Reading a Minibinder Interface on a RelE/ParE-Family Toxin

The target is a type II toxin-antitoxin system RelE/ParE family toxin from Labrys, possibly one domain of it. The binder is a 67-residue minibinder.

Target sequence: MTTRYEIFFRLNARSDLLSIYKHIAKAVAPKTAGSFVLGIEEFCRGLTQFPQRGIVRPGMRPGTRLAFYRRQVTISYFIDEENKRIVILEILGKGRDFEAALGIKNKNG
Starting binder sequence: SLPGETKEEKFERLSKLGKKLAREAKEAGATKEEVKAIANAEADKNPDLSLMYYVPAVFEFEKLLAQ

A model of the two together, with the target as the first chain:
């Protein structure tokens, strides 16, 4: 009936999450950073409900999809049908839009 | 997640585990790359650890190195 997928974060996606955490923790607070990064992870895990909901754009590798968390974070992923996994490839913030939306300010910048 | 656990409770629980790894690794003279490898391996074995184990472990270890 319902196909069950597991979520797998590639090492680059894990490093992306760490980078987002560090940025928010320095600019705001570790607790805020933790809540935000956990929200991203939960959003990614929710992709198993409708794996094909992400959009496909020209120029991406075949099978790659994009999903957007709170208009602030772009998540690229693909559906690994062989292993029944959703593979999270990258997790990228929107630069200054991301910072402005969270109230983060550039200190030296 | 544990039954009835909020996001904040989950973050605090996993952060505590990650910080424990960081402190043990610092005492053992591990490198940052070794801490990353350990945390990634644990997250691969146990999905409930999630990335909120990896992230606090590496962040805390970097803080300990800077002291």
């Amino acid at each position: 009936m319902t196909t069950r997928y597991e979520i797998f974060f590639r090492l680059n996606a894990r490093s992306d999450l760490l980078s987002i955490y560090k940025h928010i923790a320095k600019a705001v607070a570790p607790k805020t950073a933790g809540s935000f990064v956990l929200g991203i992870e939960e959003f990614c895990r929710g992709l198993t409900q409708f794996p094909q909901r992400g959009i496909v754009r020209p120029g991406m590798r075949p099978g790659t999809r994009l999903a957007f968390y709170r208009r602030q974070v772009t998540i690229s992923y693909f559906i690994d049908e062989e292993n029944k996994r959703i593979v999270i490839l990258e997790i990228l913030g929107k630069g200054r839009d991301f910072e402005a939306a969270l109230g983060i300010k550039n200190k030296n910048g | 997640s544990l039954p009835g656990e909020t996001k904040e409770e989950k973050f605090e629980r996993l952060s505590k585990l990650g910080k424990k790894l960081a402190r043990e690794a610092k005492e053992a003279g591990a490198t940052k790359e070794e801490v990353k490898a350990i945390a990634n391996a644990e997250a691969d074995k146990n999905p409930d650890l999630s990335l909120m184990y990896y992230v606090p472990a590496v962040f805390e270890f970097e803080k300990l190195l800077a002291q």

The site lies mostly on the target's helices, with Phe8 and Phe9 on a strand beside them. Its greasy part includes target Leu11, Leu17, Leu18, Tyr21, Val37 and Leu38. Around it sit positive target residues (Arg14, Lys22, Lys31, Arg45) and negative ones (Glu41, Glu42). The starting binder meets this surface with three helices and a loop.

The structures here are models, and each verdict on binding rests on a computed estimate of the interface, not on a laboratory measurement. In each step, changes are made to the parent sequence, the best design so far; changes predicted to help are kept in it.

1. Does combining K10W with F59M improve predicted binding to the target?
Prediction: No, it makes binding worse, and the parent sequence stays as it was. In the parent, Lys10 on helix 1 lies against target Leu38, while Phe59 on helix 3 packs against target Tyr21 and Lys22. The changed binder has no reliably modelled placement, so its new contacts cannot be read. The two changes come together, so neither can be blamed alone.

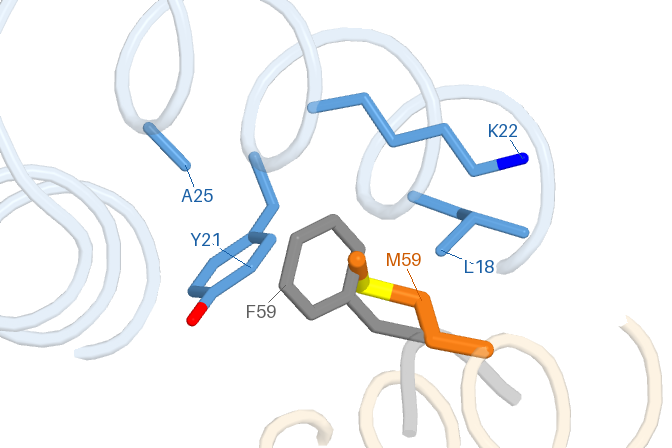
Close-up of F59M with the target's Leu18, Tyr21, Lys22 and Ala25; the old side chain is gray, the new one orange and the target residues blue. Throughout, dashed lines are the polar contacts of just the one model drawn; the description keeps to bonds found in a majority of the models.

2. Tell me whether E27K with K36E leaves the binder binding the target better or worse than the parent sequence, by prediction.
Prediction: Better. Both changes enter the parent sequence. Position 27 is on helix 1 and position 36 on helix 2, and neither has a steady target contact before or after. The pair trades a negative charge for a positive one at one site and does the reverse at the other. The contacts do not explain the gain.

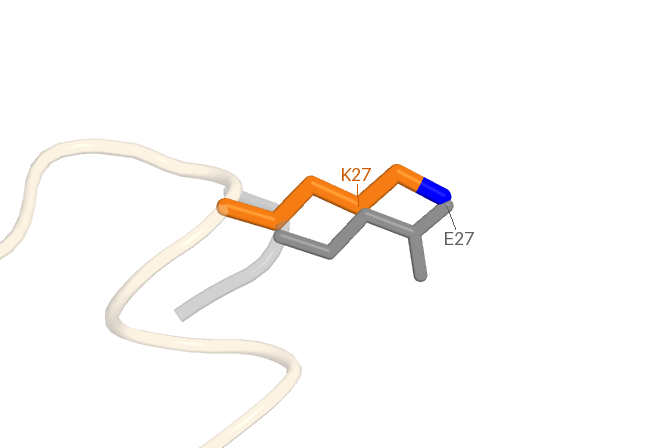
Close-up of E27K; no target residue is close enough to be drawn.

3. If we make L2I, do we lose predicted affinity?
Prediction: No, affinity is kept at about the same level, and the parent sequence keeps Leu2. This residue sits in a loop without a steady target contact, and Ile2 has none either. Swapping one greasy side chain for another of equal size away from the interface plausibly matters little.

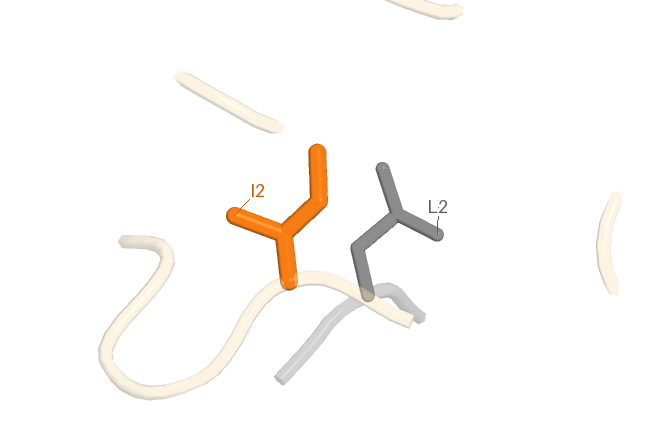
Close-up of L2I; no target residue is close enough to be drawn.

4. Does the pair F11K and L51T improve predicted binding to the target?
Prediction: No, it makes binding far worse, and the parent sequence is unchanged. Phe11 on helix 1 packs against target Tyr21, Pro30, Lys31 and Gly34; Lys11 reaches only target Leu38. Leu51 on helix 3 touches target Phe9, Arg14, Leu17 and Glu41, and its backbone hydrogen-bonds to Glu41; Thr51 keeps only packing against Glu41. The whole pose also shifts. A likely reason is the loss of two large greasy side chains, though the pair does not show which matters more.

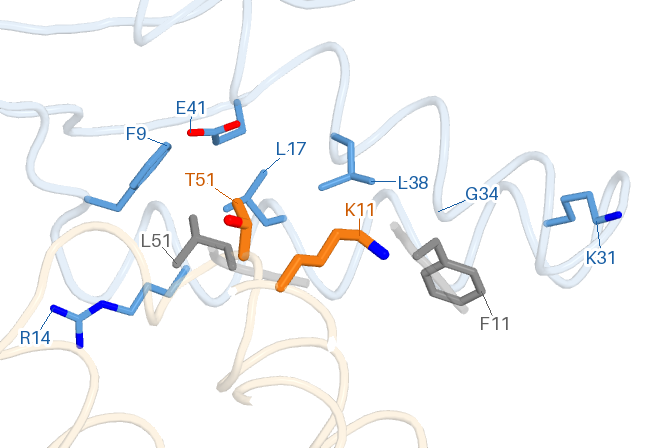
Close-up of L51T and F11K with the target's Phe9, Arg14, Leu17, Lys31, Gly34, Leu38 and Glu41.

5. Tell me whether L51Y with V55L is predicted to bind the target better or worse than the parent sequence.
Prediction: Worse, so neither change is kept. Tyr51 gains a hydrogen bond to target Glu41 and touches target Val37, but gives up Phe9, Arg14, Leu17 and the backbone hydrogen bond that Leu51 had. Leu55, also on helix 3, keeps Val55's contacts with target Leu17, Leu18 and Tyr21 and adds Val37. Elsewhere, the salt bridge from binder Glu12 to target Lys31 disappears. Tyrosine's bulk may fit poorly where Leu51 sat, but the changes are not separated.

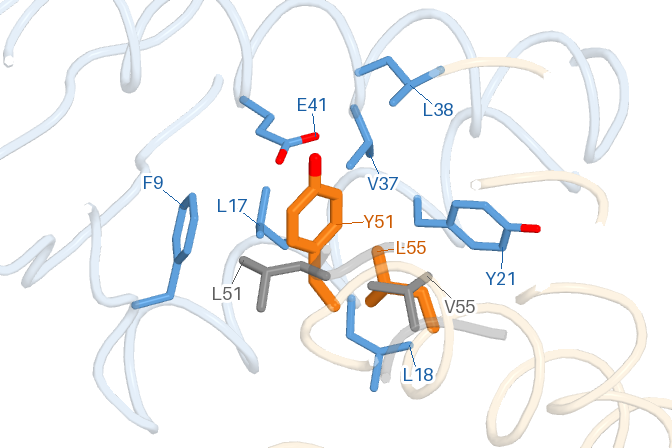
Close-up of L51Y and V55L with the target's Phe9, Leu17, Leu18, Tyr21, Val37, Leu38 and Glu41.

6. If we make K7P and V55A, do we lose predicted affinity?
Prediction: Yes, affinity falls, and the parent sequence stands. Lys7 on helix 1 packs against target Ser35 and Leu38 and forms a salt bridge with target Glu42; Pro7 has no charge to offer and only grazes the first two. Ala55 keeps target Tyr21 but loses Leu17 and Leu18. The lost charge pairing and the smaller greasy surface could both contribute, in shares this step cannot reveal.

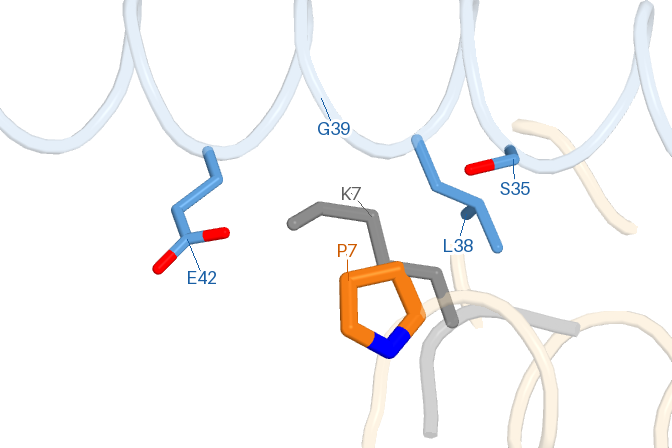
Close-up of K7P with the target's Ser35, Leu38, Gly39 and Glu42.

7. Does F59D improve predicted binding to the target?
Prediction: Yes, and Asp59 joins the parent sequence. Phe59 packs against target Tyr21 and Lys22; Asp59 keeps only the Tyr21 contact. The gain therefore does not come from more packing. A negative charge in a neighborhood that includes positive Lys22 may help, although no salt bridge between them is modelled.

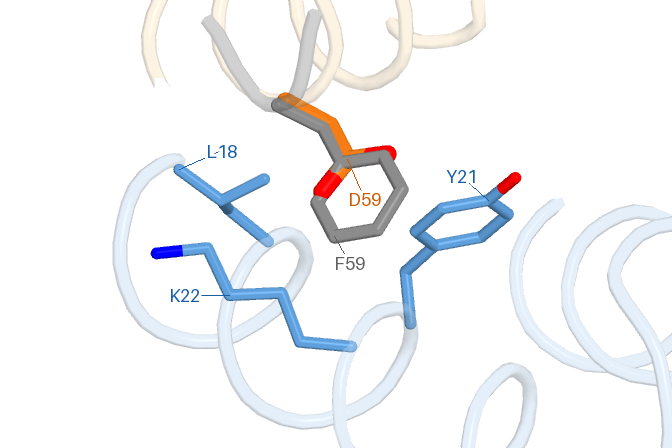
Close-up of F59D with the target's Leu18, Tyr21 and Lys22.

8. Tell me whether Y54G is predicted to leave the binder better or worse at binding than the parent sequence.
Prediction: Far worse, so Tyr54 stays. On helix 3, Tyr54 packs against target Arg14. Glycine has no side chain to replace it, and the contact vanishes. Losing that broad aromatic surface is the likely cause.

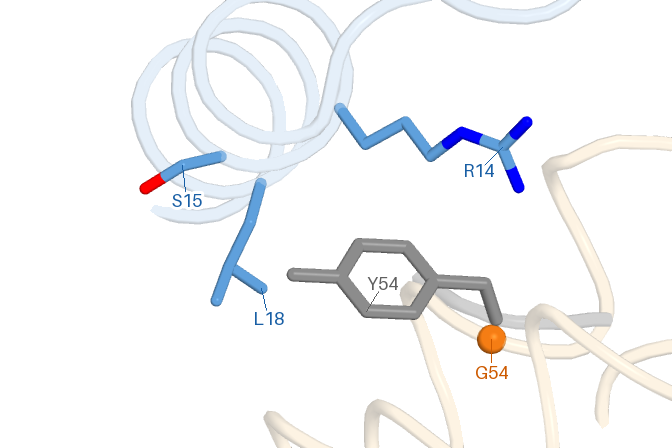
Close-up of Y54G with the target's Arg14, Ser15 and Leu18.

9. If we make V58I, do we lose predicted affinity?
Prediction: No, affinity is about equal, and the parent sequence keeps Val58. Both side chains, on helix 3, pack against target Leu18. They are similarly greasy, and the extra carbon of isoleucine appears to win no new contact.

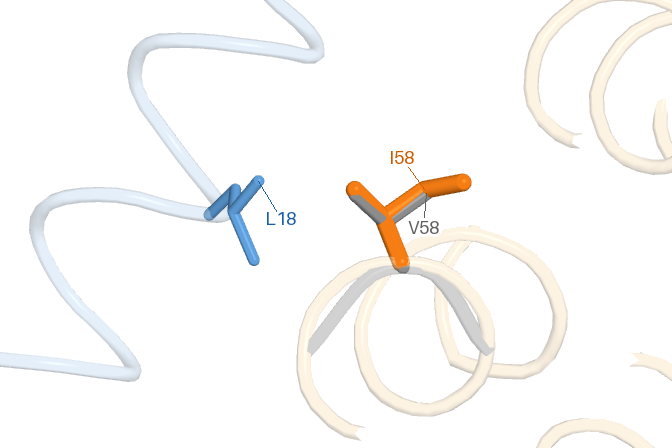
Close-up of V58I with the target's Leu18.

10. Does K10R together with D44E improve predicted binding to the target?
Prediction: No, it makes binding far worse, and both changes are dropped. Arg10 loses Lys10's contact with target Leu38. On helix 2, Glu44 keeps the salt bridge that Asp44 makes with target Arg14. Nearby, the backbone hydrogen bond from binder Leu51 to target Glu41 is lost. Both changes preserve charge, so charge alone does not account for the drop; the longer side chains may disturb the fit.

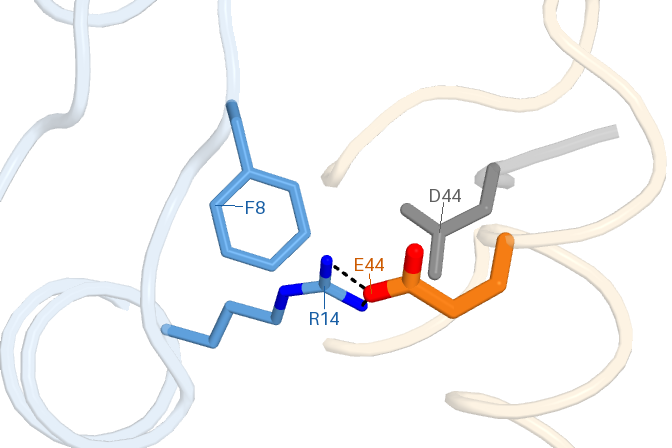
Close-up of D44E with the target's Phe8 and Arg14.

11. Tell me whether D59A is predicted to bind the target better or worse than the parent sequence.
Prediction: Worse, so Asp59 remains. Ala59 still packs against target Tyr21, just as Asp59 does. With that contact unchanged, the missing negative charge is a reasonable suspect, in line with the gain from F59D.

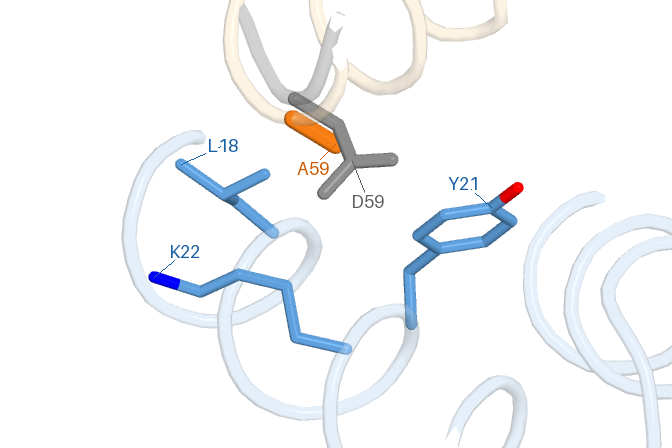
Close-up of D59A with the target's Leu18, Tyr21 and Lys22.

12. If we make K7M and F11N, do we lose predicted affinity?
Prediction: Yes, affinity falls, and the parent sequence is kept. Met7 still packs against target Leu38 but cannot form Lys7's salt bridge with target Glu42. Asn11 hydrogen-bonds through its side chain to the backbone of target Lys31 and to target Ser35, yet gives up Phe11's packing on Tyr21 and Pro30. The new hydrogen bonds seem not to repay the combined loss of charge pairing and greasy contact.

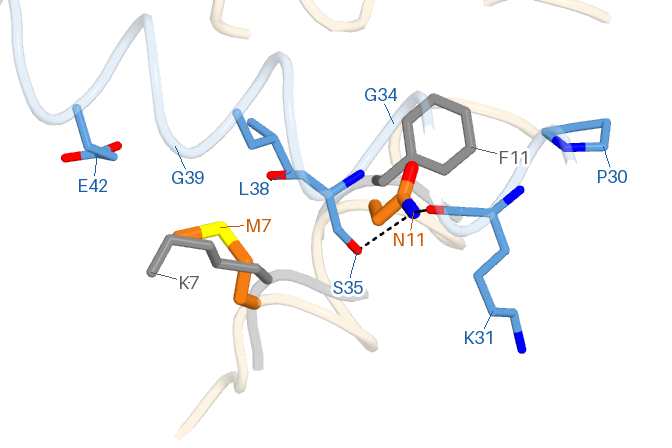
Close-up of F11N and K7M with the target's Pro30, Lys31, Gly34, Ser35, Leu38, Gly39 and Glu42.

13. Does Y54R improve predicted binding to the target?
Prediction: No, it makes binding far worse, and Tyr54 stays in the parent sequence. Arg54 trades packing against target Arg14 for a side-chain hydrogen bond to that residue's backbone. Binder Val55 also loses its contact with target Leu17. Placing a positive side chain beside positive Arg14 is a probable penalty.

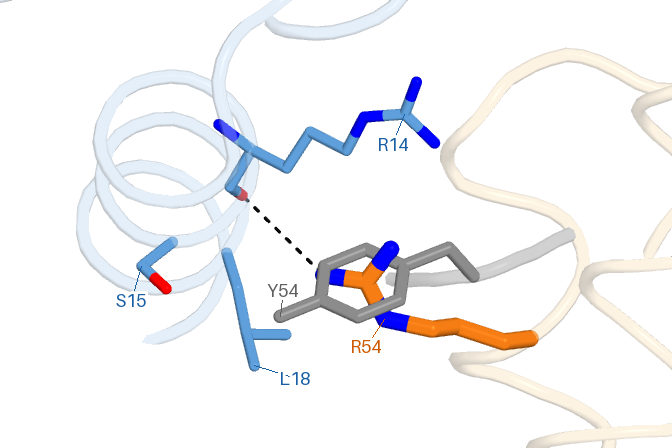
Close-up of Y54R with the target's Arg14, Ser15 and Leu18.

14. Tell me whether A43V is predicted to leave the binder better or worse at binding than the parent sequence.
Prediction: Better, and Val43 enters the parent sequence. Ala43 on helix 2 has no steady target contact; Val43 just reaches target Arg14. The larger side chain may add a little useful surface, but so faint a contact is only a partial explanation.

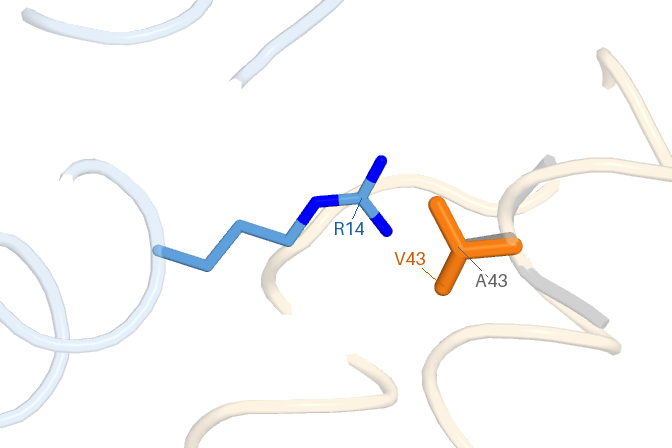
Close-up of A43V with the target's Arg14.

15. If we make F11L and N40G, do we lose predicted affinity?
Prediction: No, affinity is kept at about the same level, though the parent sequence does not adopt the pair. Leu11 leaves target Tyr21, Pro30 and Lys31 but keeps Gly34 and picks up Ser35 and Leu38. On helix 2, Gly40 loses Asn40's hydrogen bond to target Arg14 and its packing on target Leu11. Meanwhile binder Met52 gains target Tyr21. Leucine's greasy character may soften the loss of Phe11, but the pair could also hide opposing effects.

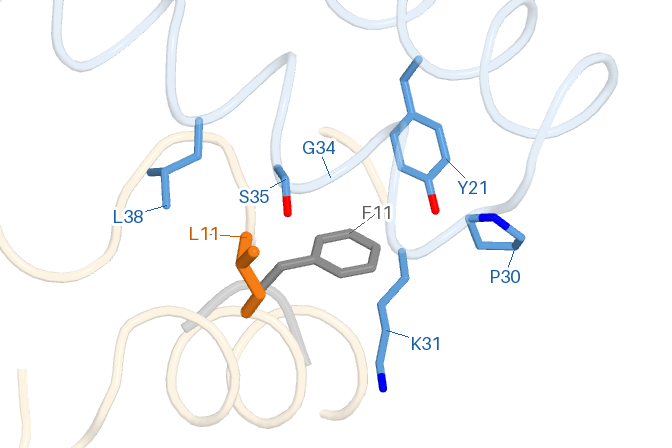
Close-up of F11L with the target's Tyr21, Pro30, Lys31, Gly34, Ser35 and Leu38.

16. Does V55I with P56V improve predicted binding to the target?
Prediction: Yes, and both changes join the parent sequence. Ile55 holds the same target residues as Val55: Leu17, Leu18 and Tyr21. Position 56, also on helix 3, has no steady target contact with either side chain. Binder Met52 now packs against target Tyr21. A slightly larger greasy side chain at 55 suits these neighbors, but the share owed to P56V is unknown.

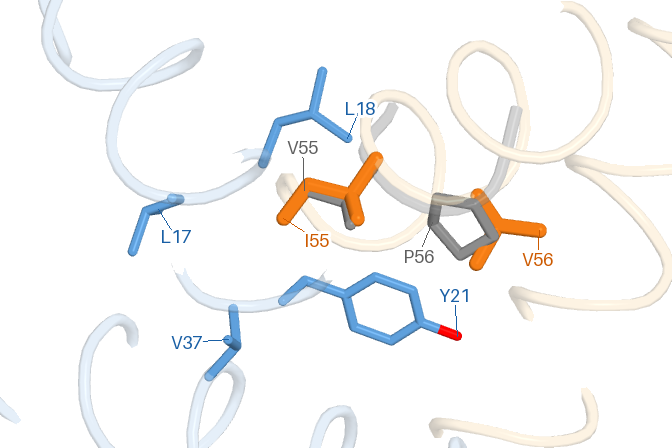
Close-up of V55I and P56V with the target's Leu17, Leu18, Tyr21 and Val37.

17. Tell me whether F11K with L51N is predicted to bind the target better or worse than the parent sequence.
Prediction: Far worse, so both changes are refused. Lys11 hydrogen-bonds to target Ser35 and packs on Leu38, but loses Tyr21, Pro30, Lys31 and Gly34. Asn51 keeps all of Leu51's contacts and adds side-chain hydrogen bonds to target Arg14 and Glu41. Binder Lys7 and Lys10 both lose target Leu38. Putting polar groups in place of two greasy ones is a plausible cost that the added hydrogen bonds do not cover.

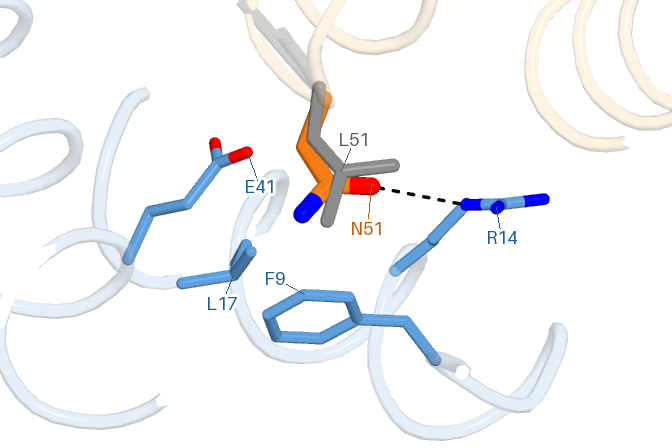
Close-up of L51N with the target's Phe9, Arg14, Leu17 and Glu41.

18. If we make Y54T, do we lose predicted affinity?
Prediction: Yes, affinity falls, and the parent sequence keeps Tyr54. Thr54 has no steady target contact. Around it, binder Asn40 loses its packing on target Arg14, Asp44 loses its salt bridge with the same residue, and Val58 loses target Leu18. Threonine is probably too small to replace the aromatic ring.

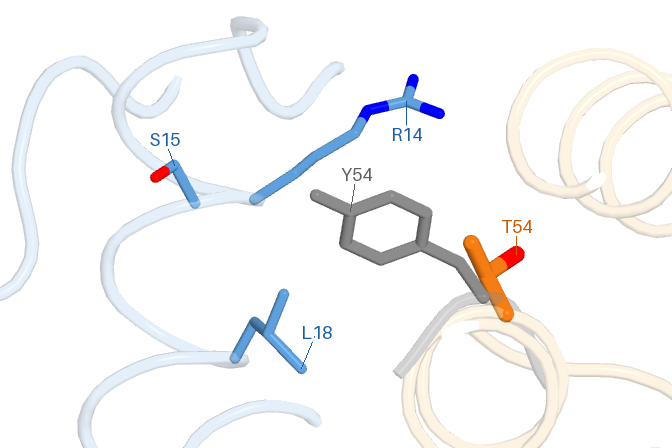
Close-up of Y54T with the target's Arg14, Ser15 and Leu18.

The best design overall is the parent sequence as it now stands, carrying E27K, K36E, A43V, V55I, P56V and F59D. It is predicted to bind far better than the starting binder.

Final binder sequence: SLPGETKEEKFERLSKLGKKLAREAKKAGATKEEVEAIANAEVDKNPDLSLMYYIVAVDEFEKLLAQ

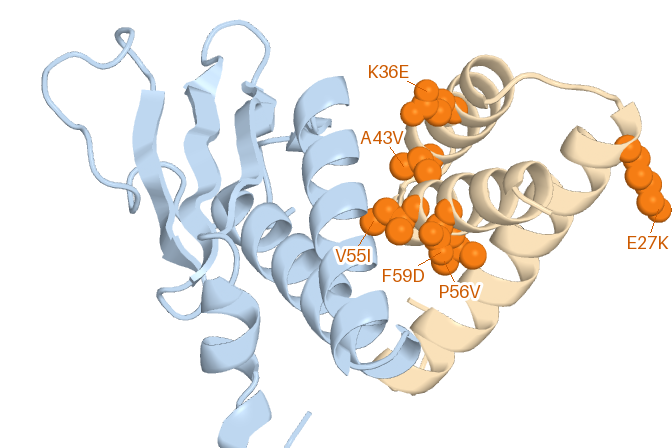
The whole final complex, with the target pale blue, the binder pale orange and the side chains that differ from the start shown as orange spheres.

What does this target want from a binder? The predictions favor an aromatic Tyr54 against target Arg14 most clearly: glycine, threonine and arginine each fail there alone. They also favor greasy side chains at 11 and 51, facing target Tyr21 and Leu17 respectively. Polar replacements at these positions do poorly, though always in pairs, and Leu11 holds level alongside N40G. At 55, a branched, medium-sized greasy residue looks best, with isoleucine favored over valine only in company with P56V. Either valine or isoleucine serves at 58.

For charge, the predictions favor Asp59 near target Lys22, over both phenylalanine and alanine. Keeping Lys7 opposite target Glu42 and Asp44 opposite target Arg14 is sensible, but less certain, because their replacements were only tried in pairs. The same doubt covers Lys10 beside target Leu38. Val43 is a modest addition near Arg14. Avoid trading greasy packing for hydrogen bonds at the center, or placing positive charge at 54. Finally, E27K with K36E shows that a predicted gain can arise away from the interface, without a contact to explain it.